The binder covered a mostly helical surface of a bacterial Suppressor of fused-like domain-containing protein. Hydrophobic side chains lay there beside a loop containing two glycines, with acidic residues scattered around them.

Target sequence: MPSPDYAALDTELRSLLGLQTAPIAITFSDQAPPDTAPYDAPMPSPTPDGRTGRVPAGCVFWTHATERTFITVAADHGNCSVGSVTHGFKTLEDVGGNADVAALLESGWVTMDIMPTLPMVQQRPNFITYGPLPETPSDPDVILLRLNARQAMVLSDALPELRFEGKPQCHIIPMAKEGQEVAVSVGCMLSRVRTGMSNNEMTGAIPGPRLAEVIDKLKTASAADNLVAAYASEDKQRFDV

Starting binder, a 76-residue minibinder: GITAEEALRLIDHAARFAEEQGDGETAADLRRHARLAREALAKGTDPEIVLRFALSVLKHYMDQNPDLRREVERAA

Modelled complex:
């Protein structure tokens, strides 16, 4: 079977949702994709618990992936215990003594009883590759979207089974990859601070194998939404001068 | 295996040992984590989840400090 035309799918997806930020492709792999540069940024000195990385958290890679394709390894993600666990680089047992986990528990932002329910990538990857969807070096595991409320509404109209998730925002990636679920996180404060994500934005994840199916459903839902918008626009003119 | 309460007593012991060895920061961190675990038990968190957390904490510090590892293993 030929690979999908990801440039065409990117164009359709952006049009149907009215996206203002380019979708990104995320690939988990044992082998580095050829001709793809690693993410290159300084690593600060580790904290006393040994945490460091090339970004404060893996969600920061999403902001760079709209512009270019790059490879990451476990060490690049190591500053965020939460992201390291959701992406399969570490287990919950590896991170329990880490100061960031303690800080989150002390704040009351999370409770200990929800930690084992956290979606996680099941097989530790050697590499995670991020980049714009048209540039994907292989069939992606996940397509990640930056959404506003209107765009999330259209996605929800297309997928009646869609549920909105909360924190941690990054867990929608293993939901898509392992569970084959289309998921939207309304966001989390940790990710918002680290990425600079605006107050009206949230993140969606589409399993790569389901991208064409989701686009087909978006066509039907978008057409229905357009008819409702046309009706409402015409009807409300009765209230104009 | 051991219970969550037994694991927490081992963390308390490890904290006392670290303090006796002059490592006040490790002792404080161990006590911080023990407090969080006990608070979780008090709020009704499944003791098996608390046990896994407590064992993760012990492993973290034992992996970094061979004297602490020997002392915790002796006391276990």
């Amino acid at each position: 079977m030929p690979s999908p035309d990801y440039a065409a799918l990117d164009t359709e997806l952006r049009s149907l949702l009215g996206l203002q930020t380019a979708p990104i492709a995320i690939t988990f792999s044992d082998q580095a994709p050829p001709d793809t540069a690693p993410y290159d940024a300084p690593m600060p000195s580790p904290t006393p618990d040994g945490r460091t990385g090339r970004v404060p958290a893996g969600c920061v890679f999403w902001t760079h992936a709209t512009e270019r394709t790059f490879i990451t390894v476990a060490a690049d993600h190591g500053n965020c215990s939460v992201g390291s666990v959701t992406h399969g680089f570490k287990t919950l047992e590896d991170v329990g003594g880490n100061a960031d986990v303690a800080a989150l528990l002390e704040s009351g932002w999370v409770t200990m009883d929800i930690m084992p329910t956290l979606p996680m990538v099941q097989q530790r990857p050697n590499f995670i590759t991020y980049g714009p969807l048209p540039e994907t070096p292989s069939d992606p595991d996940v397509i990640l979207l930056r959404l506003n409320a209107r765009q999330a509404m259209v996605l929800s109209d297309a997928l009646p089974e869609l549920r909105f998730e909360g924190k941690p925002q990054c867990h929608i990636i293993p939901m898509a990859k392992e569970g084959q679920e289309v998921a939207v996180s309304v966001g989390c404060m940790l990710s918002r601070v680290r990425t600079g994500m605006s107050n009206n934005e949230m993140t969606g994840a589409i399993p790569g194998p389901r991208l064409a199916e989701v686009i087909d459903k978006l066509k039907t839902a978008s057409a229905a939404d357009n008819l409702v918008a046309a009706y409402a626009s015409e009807d409300k003119q009765r209230f104009d001068v | 295996g051991i219970t969550a309460e037994e694991a927490l007593r081992l963390i308390d012991h490890a904290a006392r040992f670290a303090e006796e060895q002059g490592d006040g920061e490790t002792a404080a961190d161990l006590r911080r984590h023990a407090r969080l675990a006990r608070e979780a038990l008090a709020k009704g968190t499944d003791p098996e989840i608390v046990l896994r957390f407590a064992l993760s904490v012990l492993k973290h510090y034992m992996d970094q400090n061979p004297d602490l590892r020997r002392e915790v293993e002796r006391a276990a």

The binder met this surface mainly through helix 2, which lay against target residues including A102, L105 and E106, and helix 3, which reached E93, G96 and P116, among others. Both helices touched target G97 and M112. All structures and binding outcomes here were predicted by computer, and none was measured.

## Variant 1: S56->L

Binder S56, on helix 3, hydrogen-bonded to the backbone of target E93 and G96 and rested against E93. With S56->L, predicted binding went down sharply. The variant could not be placed reliably on the target. Leucine has no hydroxyl and needs more room, so it probably suited a spot so near the target backbone poorly. The starting design remained the running best.

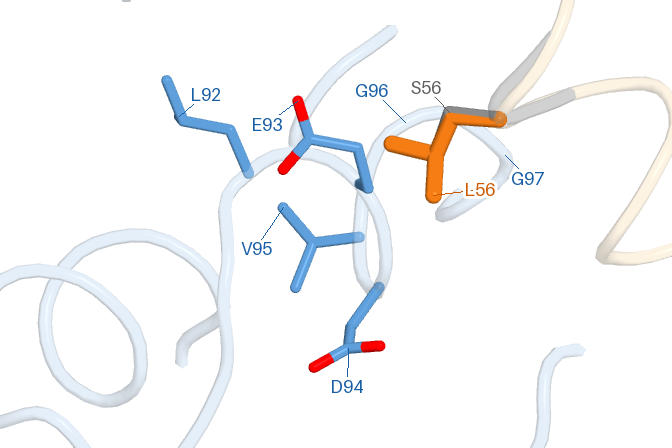
S56->L laid onto the earlier pose, with the old side chain in gray, the new one in orange and target residues L92 to G97 in blue. Here and below, any dashes link polar atoms that lie close in one sampled model; the text counts only contacts that most of the models share.

## Variant 2: I49->F

Binder I49, on helix 3, sat against target M112, D113 and P116. In summary, I49->F was a predicted setback, and it was dropped. No dependable pose emerged, although a rigid aromatic ring may have fitted this patch less well than the compact, branched isoleucine.

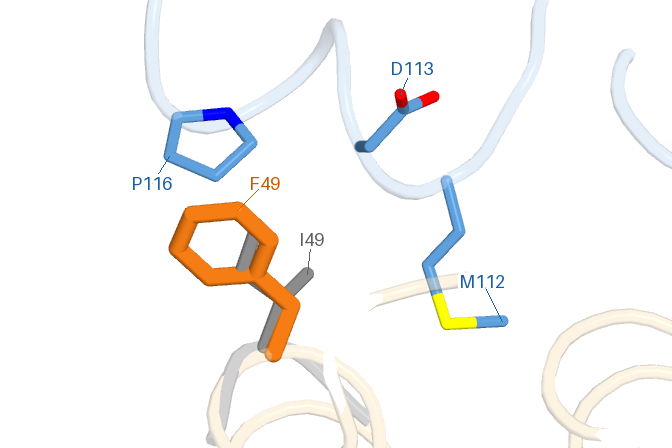
I49->F beside target M112, D113 and P116.

## Variant 3: T45->Y

Binder T45 lay in the loop between helices 2 and 3, touching target D113. The predicted change in binding for T45->Y was a large decrease, so threonine stayed. The variant's position on the target was uncertain. Tyrosine might have crowded the target or disturbed the binder's loop.

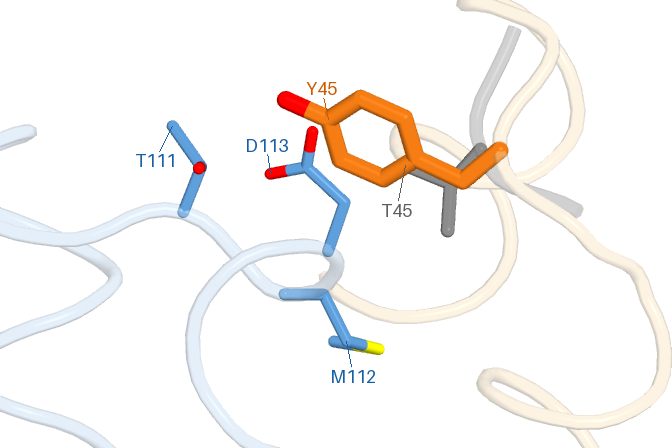
T45->Y near target T111, M112 and D113.

## Variant 4: F53->L

Binder F53, on helix 3, contacted target G96, L105 and M112. My read of the prediction for F53->L was a large loss in affinity, and the mutation was discarded. It yielded no trustworthy pose. Leucine is also hydrophobic, but it presumably lacked the reach and broad face needed to span the glycine loop and the two target side chains.

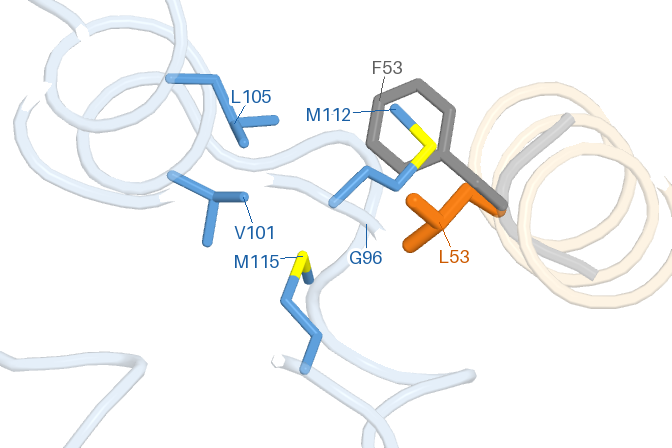
F53->L overlaid on the earlier pose, among target G96, V101, L105, M112 and M115.

## Variant 5: A37->L

Binder A37, on helix 2, only grazed target M112. Much weaker binding was computed for A37->L, leaving the starting design as the running best. The complex was too uncertain to assign contacts. Light contact need not mean spare room, and leucine may have collided with the target or with the binder's own neighbouring side chains.

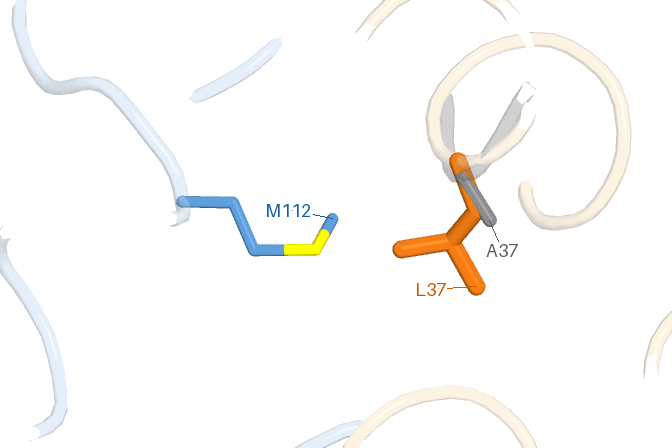
A37->L superimposed on the earlier pose, next to target M112.

## Variant 6: H33->F

Binder H33, on helix 2, lay against target G97 and A102. With H33->F, predicted binding went up, and this variant became the running best. F33 kept both contacts, while binder V57 gained one with target G96. Glycine and alanine offer no polar side chain for histidine to pair with, so a nonpolar ring was probably a better cover for them.

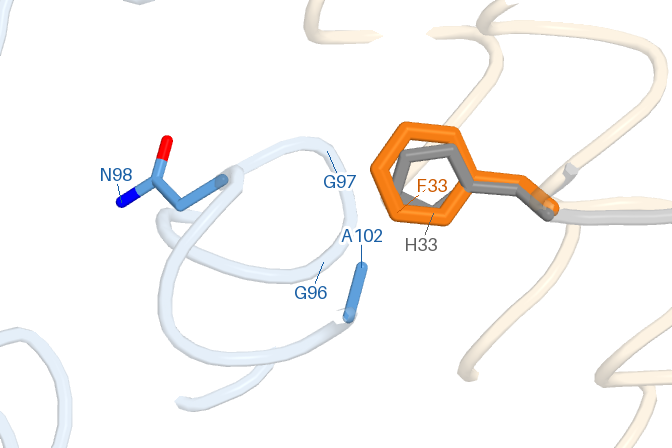
H33->F with target G96, G97, N98 and A102.

## Variant 7: R35->Y

Binder R35, on helix 2, formed a salt bridge with target E106. R35->Y amounted to a major predicted setback and was not kept. Y35 found no lasting partner. Binder F33 left target G97 and A102 for M112, binder R32 lost target A102, and binder F53 picked up target L92 and M115. The salt bridge may therefore have helped hold helix 2 in place, and the new hydrophobic contacts apparently did not compensate.

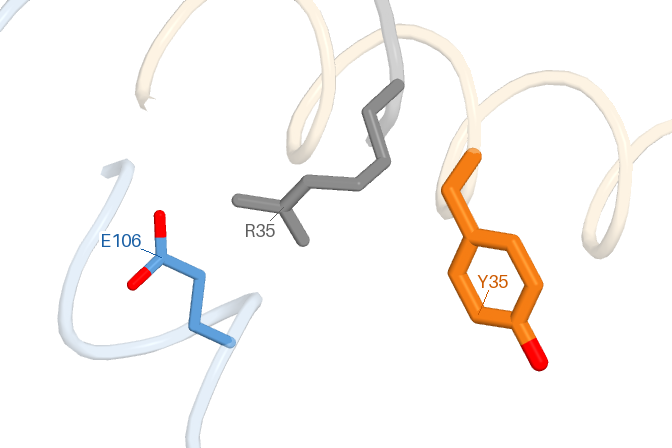
R35->Y and target E106.

## Variant 8: I49->F

I49->F was tried again, now in the design carrying F33, where binder I49 touched target M112 and P116. This time the predicted change was a large decrease in binding, and isoleucine was retained. F49 reached target L92, M115 and P116, but the pose shifted. Binder F33 and A37 gained contact with target M112, and binder R52 with target E93. Meanwhile, binder F33 lost target G97 and A102, and binder R32 lost A102. Accommodating the ring seemed to pull helix 2 off its seat.

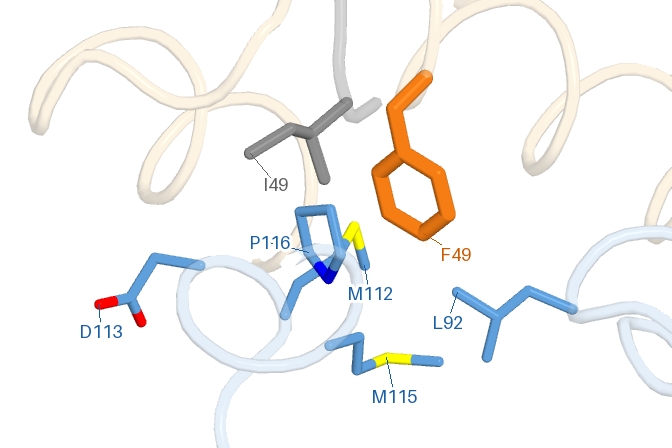
I49->F among target L92, M112, D113, M115 and P116.

## Variant 9: S56->D

In the running best, binder S56 touched target E93 and hydrogen-bonded to the backbone of L92, E93 and G96. I read the prediction for S56->D as a loss in affinity, and serine stayed. D56 still touched E93, but it lacked the hydrogen bonds and brought two negative charges together, which likely explained the loss. Binder K59 gained contact with target E93, while binder F53 and V57 both lost target G96.

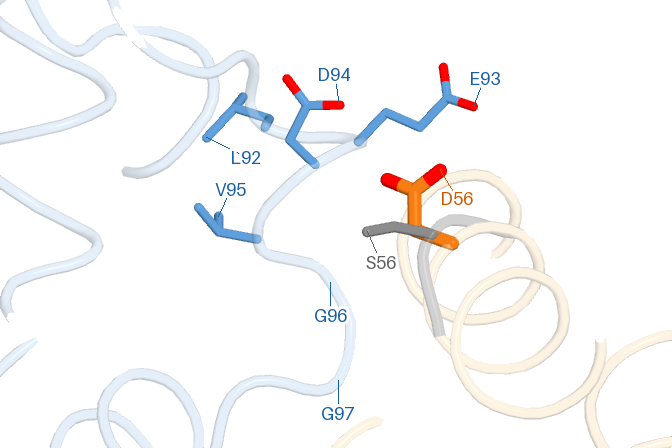
S56->D alongside target residues L92 to G97.

## Variant 10: S56->K

S56->K put a positive charge in place of the same binder serine, which lay against target E93 and bonded to the nearby backbone. Computed binding was far weaker, and the mutation was dropped. No reliable pose was found. Since leucine, aspartate and lysine all fared worse, small size and a hydroxyl probably mattered more here than a charge complementary to E93.

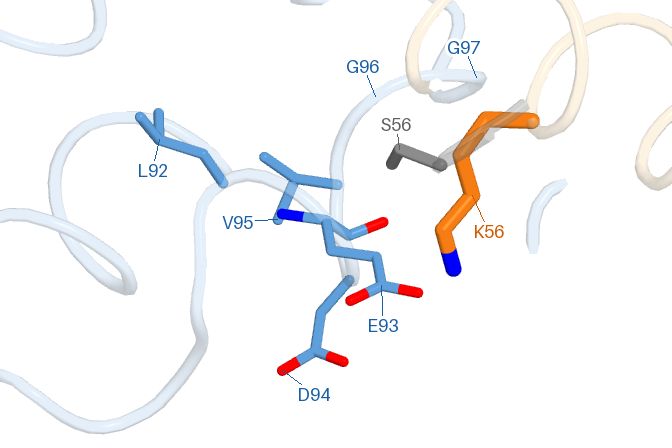
S56->K with the target stretch from L92 to G97.

## Variant 11: R52->L

Binder R52, on helix 3, had formed a salt bridge with target E93 at the start, but in the running best it merely brushed target L92 and P116. With R52->L, predicted binding went down, so arginine was kept. L52 made only glancing contact with E93. The contacts did not explain the loss, though a positive charge near this acidic surface may have helped from a distance.

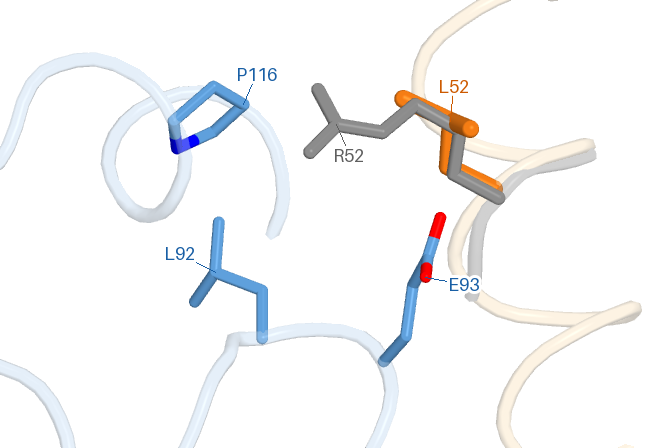
R52->L near target L92, E93 and P116.

## Variant 12: R32->Y

Binder R32, on helix 2, rested on target A102 and E106 and formed a salt bridge with the latter. R32->Y came out as a severe predicted setback and was discarded. Its placement remained unresolved. Tyrosine can supply packing but has no positive charge, so losing the pairing with E106 was a plausible cause, as at binder position 35.

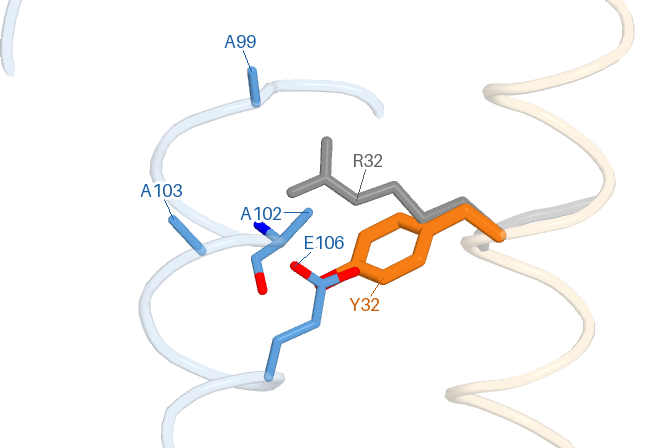
R32->Y laid onto the earlier pose, with target A99, A102, A103 and E106.

## Variant 13: H60->K

Binder H60, on helix 3, touched the target loop residues D49 and G97. The predicted change for H60->K was an increase in binding, and K60 joined F33 in the running best. Lysine kept both contacts and added hydrogen bonds to target N98 and the backbone of D49. Its flexible chain probably carried the amino group to partners that histidine could not reach. The gain came even though binder S56 lost its hydrogen bonds to target E93 and G96, and binder V57 lost contact with G96.

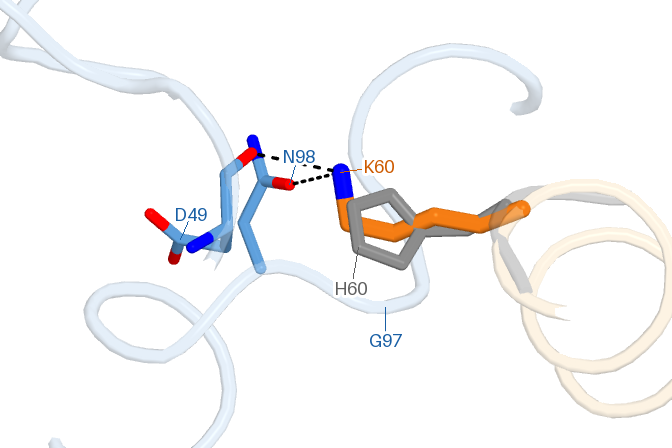
H60->K with target D49, G97 and N98.

## Variant 14: F33->L

Binder F33 covered target G97 and A102. My reading of F33->L was a large expected loss in affinity, and phenylalanine stayed. The variant had no well-defined pose. Taken together, histidine, phenylalanine and leucine suggested that this site favored a side chain that was both flat and nonpolar.

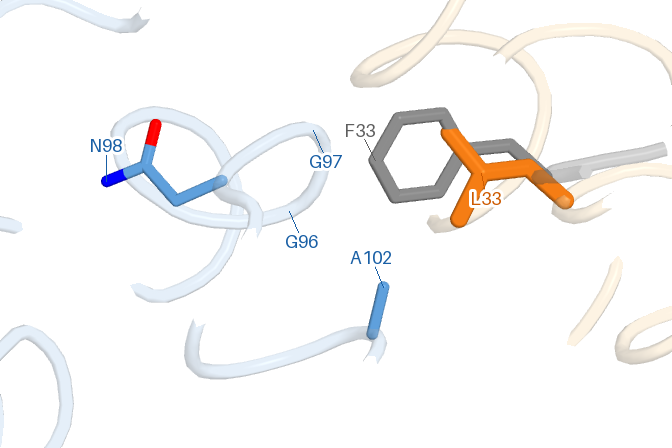
F33->L beside target G96, G97, N98 and A102.

## Variant 15: E25->Q

Binder E25, on helix 2, had no persistent contact with the target. Computed binding for E25->Q was essentially unaltered, and the mutation was not carried forward. Q25 also lacked a steady partner, which probably explained why removing the charge mattered so little. Binder R52 regained its salt bridge with target E93, without a clear benefit.

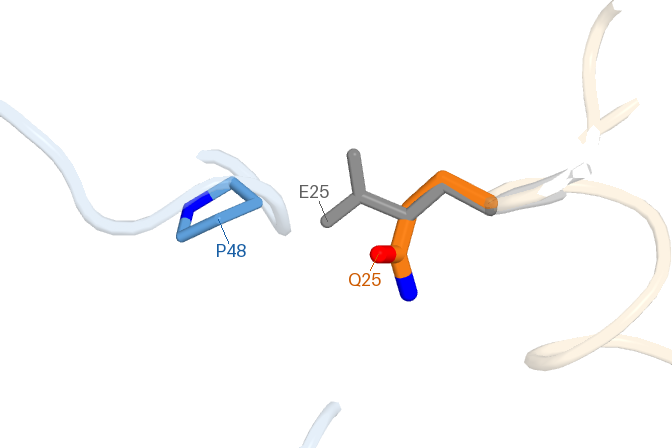
E25->Q and target P48.

## The overall best design

The best design carried H33->F/H60->K. Its interface was modelled with confidence, and its predicted binding was far better than that of the starting design.

Final binder sequence: GITAEEALRLIDHAARFAEEQGDGETAADLRRFARLAREALAKGTDPEIVLRFALSVLKKYMDQNPDLRREVERAA

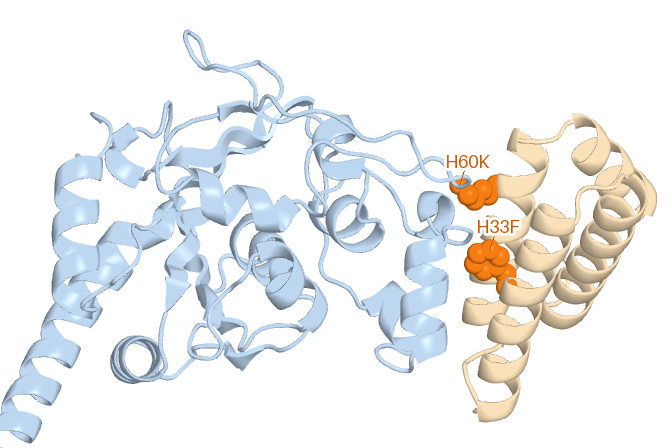
The whole final complex, with the target in pale blue, the binder in pale orange and the side chains from H33->F/H60->K as orange spheres.

## What this target wanted from a binder

The predictions favored a closely fitted hydrophobic centre. Phenylalanine was preferred at binder position 33, over target G97 and A102, and at position 53, across target G96, L105 and M112. Leucine was a poor substitute at both. Binder position 49, against target M112 and P116, preferred isoleucine to a ring. Binder L36 and A40 completed this surface but were never varied.

Around that centre, the predictions favored positive side chains: arginines at binder positions 32 and 35 to pair with target E106, and lysine at 60 to hydrogen-bond with target N98 and the D49 backbone. Arginine also did better than leucine at binder position 52.

The changes to avoid, by these predictions, were removing those charges, placing an acid beside target E93, and enlarging binder A37, T45 or S56. At those three positions, the original small side chain fared better than every larger one tried.